Side-chain edits in a minibinder against a diguanylate cyclase

The target is a diguanylate cyclase, or possibly one domain of it, from unclassified Nitrosomonadales: MAEESEENIKQGLIRENDRGHPDAALHRAAVEGSDMRLKVLHECTPENKHCDMTALDLSLPDGSDSVKEQLSREVARAKRNKLPLSLAMIDIDLFSQVNANYGYSAGNRVIQTLAHLLRQRLREADLIGRYGVEEFAIILNDADGDAAVKVMDNIREDFSRLRQMAEGKEFLVTFSCGVADISRFDDAAKMGDAAEKALNRAKQEGRNRVVLAQEPFDTVDSI

The starting minibinder, our first template, is: PKKMDDKELEELADELKEKFSPSMTPEQKDLLMMILNKNMIIAQAKGMTKEEFVSKVEEGVKKI

Co-folded model of the target and the binder:
């Protein structure tokens, strides 16, 4: 019993919601059959009581590579069309403490709630990828860095106010976010590095905040 | 005036939580909160009337 649960957790796969949930299987098939851009939690519904975490598992174990490949394609498209584009990287604050204090079922519900919130606040053209267990990457099409910060800060505020529940006890959870835009970081690798550095600054500055990456990469005479 | 603002939505969610919680186990309360949060998120994004929100929450509660 515990060994099976540990293996699923180690792989970043949360199988408890998958077992005995025929809607999860139908949900996954619809996502895969329609468009790879829609491999996020769009089809999770509140009526099923659970977002199917494994609906993303086909891409999430390879999520960082898939997110990098998707980011490269979107950056090339945005540059070709002279459109704004931003990358946001999210980390759920103190997620290991949520699991330790309230158990993995509560942690899974927190992740499902955040995924549902992201899906409802972001547009169909925006791409959501899972980067790790508690880490999300969002490609915001048609948004410069300032617009992306406003969008992500609104989502952050909404998430911070949602009362989570475990064993009948309420608790609050927040996330930190780093944002990089295409105008300052002109390829996917630079955008990824910049967004990650901004995310780390958000955590260092007190968590529960959105930070826009400010330093361009190409400083010629910095020795 | 049919669609609720955020304050009205939060107040209604609290009202429904208090209505259903006394008869629930701790695990059922956890599920109730998730039902409330998921519907609040939809209502904030797309708007809902009071009647629509109550109906959606009651549908979720029946499955608990």
């Amino acid at each position: 019993m515990a060994e099976e649960s540990e293996e699923n957790i180690k792989q970043g796969l949360i199988r408890e919601n998958d077992r005995g949930h025929p809607d999860a299987a139908l949900h996954r098939a619809a996502v895969e059959g329609s468009d790879m851009r829609l491999k996020v939690l769009h089809e999770c519904t509140p009526e099923n009581k659970h977002c199917d975490m494994t609906a993303l598992d086909l891409s999430l174990p390879d999520g960082s590579d898939s997110v990098k490949e998707q980011l490269s394609r979107e950056v090339a498209r945005a540059k070709r069309n002279k459109l704004p584009l931003s990358l946001a990287m999210i980390d759920i604050d103190l997620f290991s403490q949520v699991n330790a204090n309230y158990g993995y079922s509560a942690g899974n519900r927190v992740i499902q709630t955040l995924a549902h919130l992201l899906r409802q606040r972001l547009r169909e053209a925006d791409l959501i990828g899972r980067y790790g267990v508690e880490e999300f990457a969002i490609i915001l099409n048609d948004a410069d860095g300032d617009a992306a910060v406003k969008v992500m800060d609104n989502i952050r505020e909404d998430f911070s106010r949602l009362r989570q529940m475990a064993e009948g006890k309420e608790f609050l959870v927040t996330f930190s976010c780093g944002v990089a835009d295409i105008s300052r970081f002109d390829d996917a690798a630079k955008m990824g590095d910049a967004a990650e550095k901004a995310l780390n600054r958000a955590k260092q500055e007190g968590r529960n905040r959105v930070v826009l990456a400010q330093e361009p990469f190409d400083t010629v005479d910095s020795i | 005036p049919k669609k609720m603002d955020d304050k009205e939505l939060e107040e209604l969610a609290d009202e429904l939580k208090e209505k259903f919680s006394p008869s629930m186990t701790p695990e059922q309360k956890d599920l109730l909160m998730m039902i409330l949060n998921k519907n609040m998120i939809i209502a904030q994004a797309k708007g809902m009337t009071k009647e629509e929100f109550v109906s959606k929450v009651e549908e979720g509660v029946k499955k608990i």

All structures and binding effects here are computed predictions, not experimental findings.

Variant 1. The N37F variant shows greatly reduced predicted binding to the target. In the template, N37 sits on the binder's second helix, resting against target L162 and hydrogen bonding to the backbone of target R163. With phenylalanine, no reliable pose emerges. A ring cannot make that bond and may be too bulky, so we keep asparagine.

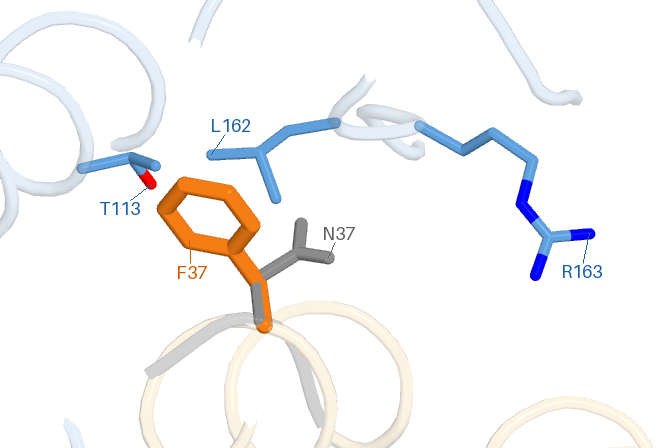
N37F laid onto the earlier pose near target T113, L162 and R163, with the old side chain gray, the new one orange and target residues blue. Throughout, dashed lines are the polar contacts of just the one model drawn; the description keeps to bonds found in a majority of the models.

Variant 2. For the K17A variant, predicted binding deteriorates sharply. K17, on the binder's first helix, forms a salt bridge with target E170 while lying near the like charge of target R163. Alanine removes both interactions, and the model cannot place the binder with confidence. The bridge presumably outweighs the repulsion, and lysine stays.

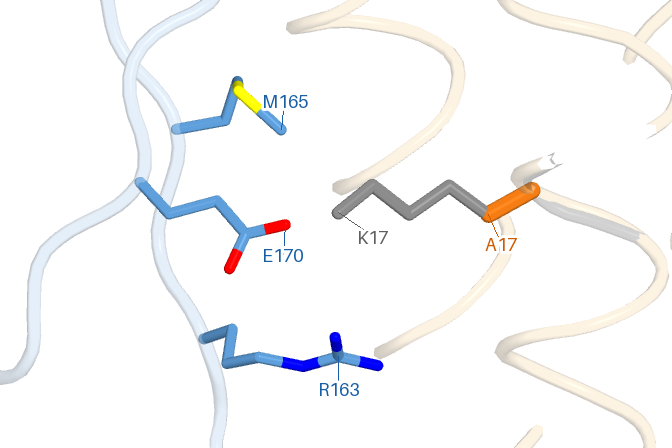
K17A laid onto the earlier pose, with target R163, M165 and E170.

Variant 3. With I42T, the predicted binding outlook is strongly positive. On the binder's second helix, I42 lies against target H116 and Q120. Threonine still touches Q120 and now hydrogen bonds to H116. A small hydroxyl-bearing side chain plausibly suits these polar neighbours better, although the pose also shifts, so the bond may be only part of the explanation. This variant becomes the template.

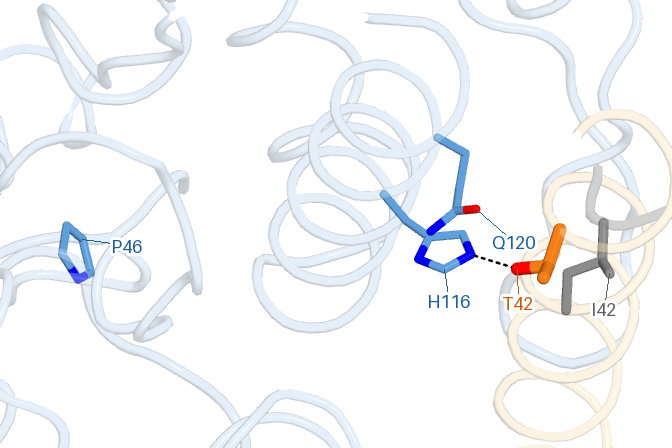
I42T, with target P46, H116 and Q120.

Variant 4. For P1S together with M34Y, predicted affinity improves over the template. Binder position 1, in a loop, makes no lasting target contact as either residue. On the second helix, Y34 keeps methionine's contacts with target R109 and Q112 and adds a hydrogen bond to Q112, while binder D30 loses its packing against R109 but retains the salt bridge. Tyrosine's combination of ring and hydroxyl is a plausible contributor, but the edits are not tested separately. We carry both forward.

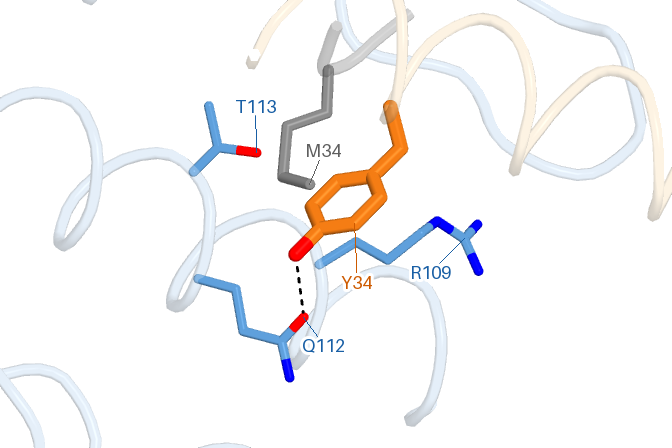
M34Y, with target R109, Q112 and T113.

Variant 5. Assuming the binder acquires D30E, the complex is expected to be far less stable. D30, on the second helix, pairs with target R109, lies against M165 and A166, and hydrogen bonds to the backbone of target loop residues E167 and G168. Glutamate preserves the salt bridge and the E167 bond but loses the G168 bond, and binder P26 no longer touches E167. Charge alone seems insufficient: one extra methylene probably spoils the fit against the loop. We keep aspartate.

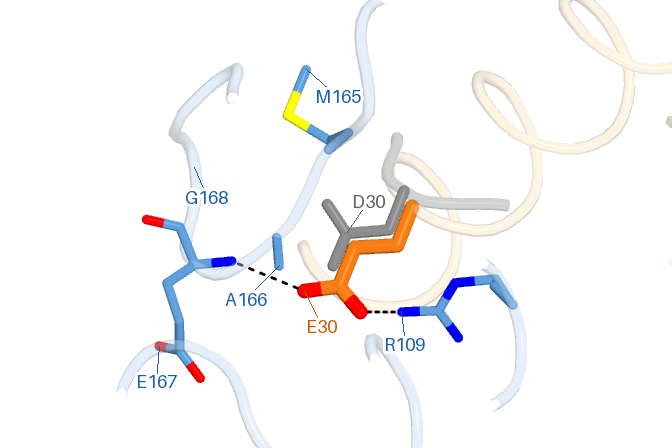
D30E, with target R109, M165, A166, E167 and G168.

Variant 6. With K38M, the binder appears in the model to hold the target more tightly. K38, on the second helix, rests against target H116 and bonds to it through the binder's backbone. Methionine preserves both interactions and also reaches target T113 as the pose shifts. An uncharged, greasy chain may settle more easily against this target helix. This is our new template.

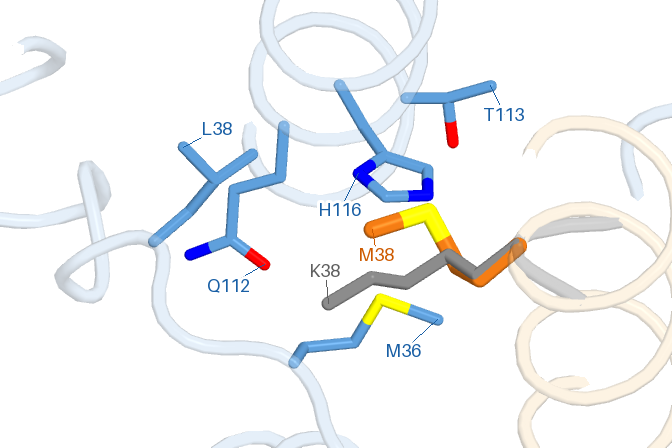
K38M, with the old binder laid onto the new pose and target M36, L38, Q112, T113 and H116 drawn.

Variant 7. The K29A variant shows essentially unchanged predicted binding. K29, on the binder's second helix, only grazes target M165 and G168, and alanine just brushes M165. Binder M33 also loses contact with target E170, at no evident cost. The lysine seems to contribute little, and the template stands.

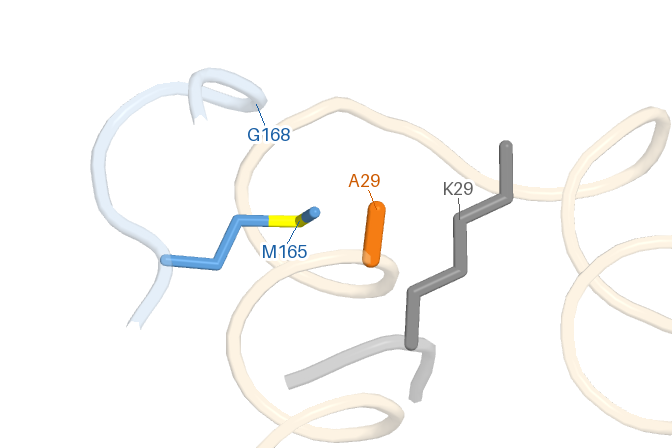
K29A, with target M165 and G168.

Variant 8. For the P26D variant, binding is predicted to stay about the same. P26, early in the binder's second helix, touches target E167, and aspartate touches both E167 and G168. We might expect two neighbouring acids to repel, but no net penalty appears, perhaps because solvent screens them. We keep proline.

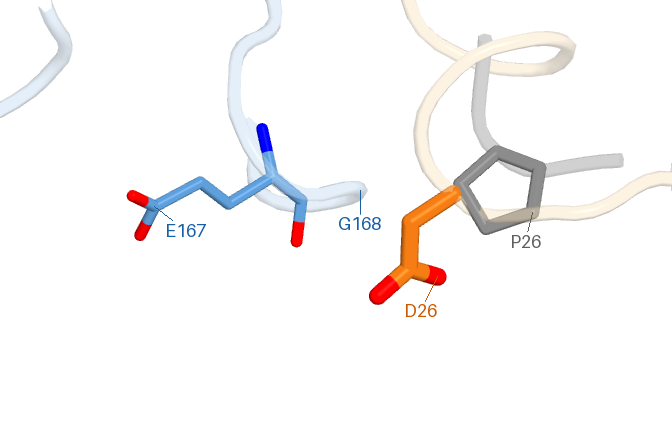
P26D, with target E167 and G168.

Variant 9. With M38L and K63L together, the predicted binding outlook is neutral. Binder L38 keeps methionine's packing and backbone bond with target H116, while trading target T113 for H27 and A30. On the binder's third helix, L63 reaches target L26, where lysine had no stable contact. Leucine looks acceptable at position 38, though the two edits could offset each other. Neither is carried forward.

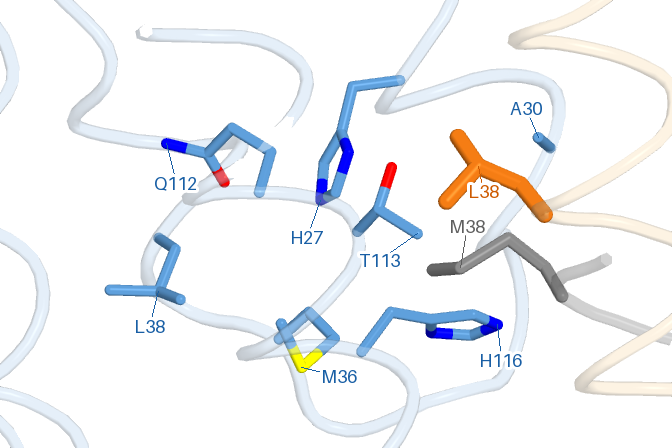
M38L, with target H27, A30, M36, L38, Q112, T113 and H116.

Variant 10. For N37K, predicted affinity falls far below the template's. Binder N37 again starts out against target L162, bonded to the backbone of R163, and its replacement again leaves no trustworthy pose. Lysine can donate hydrogen bonds, but it is long and charged. Taken with phenylalanine, this suggests that the site needs asparagine's compact, neutral amide, which we retain.

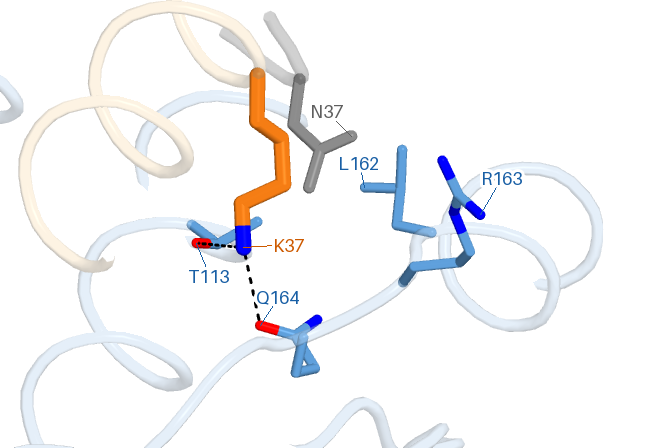
N37K, with target T113, L162, R163 and Q164.

Variant 11. Assuming the binder acquires P26K, the modelled complex is about as stable as before. Lysine adds target G168 to proline's contact with E167, but forms no salt bridge. The pose shifts, and binder D30 gives up the template's bond to the backbone of target A166. With neither charge helping, position 26 looks permissive, and the template is unchanged.

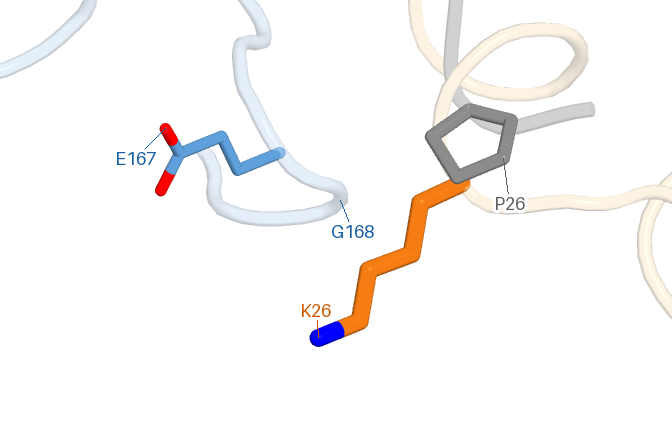
P26K, with target E167 and G168.

Variant 12. With D30F, the binder is predicted to hold the target far less tightly. The ring lies against target S105, A106, R109, M165 and A166, but aspartate's salt bridge to R109 and its bonds to the backbone of A166, E167 and G168 all vanish. The pose moves, separating binder P26 from target E167 and binder M33 from target E170. As with glutamate, we infer that a precisely placed carboxylate matters more than added bulk. Aspartate stays.

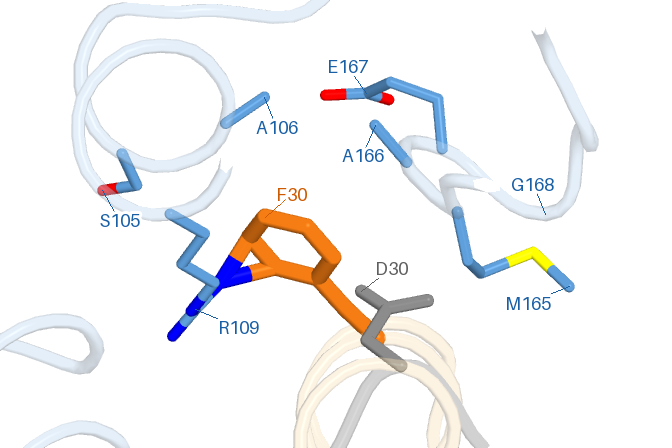
D30F, with target S105, A106, R109, M165, A166, E167 and G168.

Variant 13. The K29L variant shows much the same predicted binding as the template. Leucine settles against target G168, where lysine only skimmed G168 and M165, and binder M33 again loses target E170. Like alanine, leucine suggests that this position is peripheral, so we leave it alone.

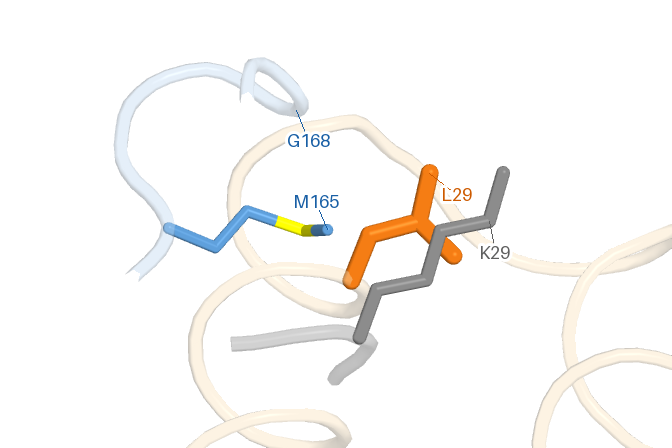
K29L, with target M165 and G168.

Variant 14. For the I41K variant, predicted binding deteriorates steeply. I41, on the binder's second helix, nestles among target H116, L117, Q120 and L162. With lysine, the model finds no dependable arrangement. Burying a charge beside two leucines is probably costly, and we keep isoleucine.

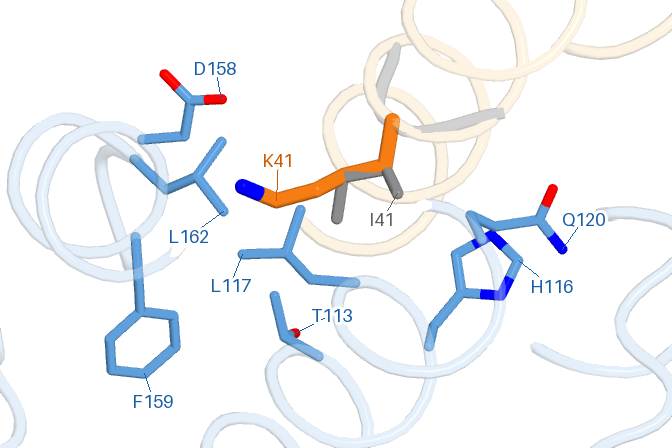
I41K laid onto the earlier pose, with target T113, H116, L117, Q120, D158, F159 and L162.

Variant 15. With Y34T and G60V together, the predicted binding outlook is negative. Binder Y34 lies against target H27, R109 and Q112, whereas threonine scarcely reaches R109 and T113. On the third helix, V60 meets target A30 and G33, where glycine had no persistent contact. Binder L31, M38 and I41 gain interactions with target H27, Q112 and R121 respectively, but binder P26 loses target E167, and binder D30 loses its bonds to target A166 and G168. The missing ring or the loosened grip on the loop could explain the decline, but we cannot apportion it between the edits. We keep neither.

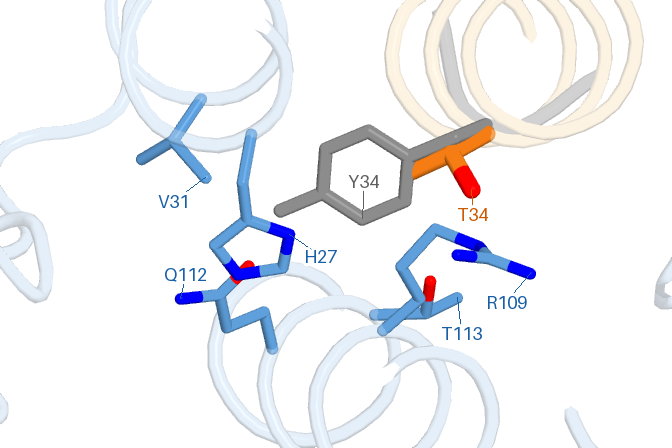
Y34T, with target H27, V31, R109, Q112 and T113.

The best design overall is variant 6, which carries P1S, M34Y, K38M and I42T. Its modelled interface is confident, and it is predicted to bind far better than the starting design.

Its sequence is: SKKMDDKELEELADELKEKFSPSMTPEQKDLLMYILNMNMITAQAKGMTKEEFVSKVEEGVKKI

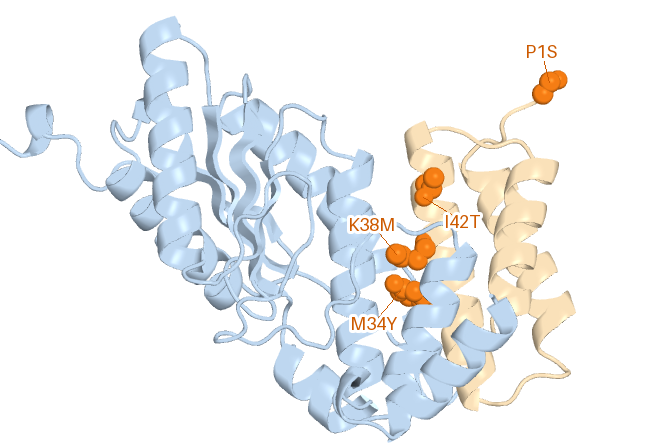
The whole final complex, with the target pale blue, the binder pale orange and side chains that differ from the start shown as orange spheres.

So what does this target want? The predictions favor an interface carried mainly by the binder's second helix. They call for aspartate at 30, pairing with target R109 and gripping the backbone from A166 to G168, asparagine at 37 for the backbone of target R163, and a hydrophobic isoleucine at 41 beside target L117 and L162. From the first helix, they favor lysine at 17 for target E170. Binder D14 also pairs with target R163, and binder M33 lies against R163, M165 and E170, but neither is varied here.

Around target H116, the predictions prefer a small polar threonine at 42 and a nonpolar methionine, or possibly leucine, at 38. Tyrosine at 34 appears to suit target R109 and Q112, though that evidence comes only from paired edits. Binder positions 26 and 29 tolerate the replacements tried, and new contacts from the third helix bring no demonstrated gain. The changes to avoid are a longer or aromatic side chain at 30, a bulky or positive one at 37, a positive charge at 41, and removal of the lysine at 17.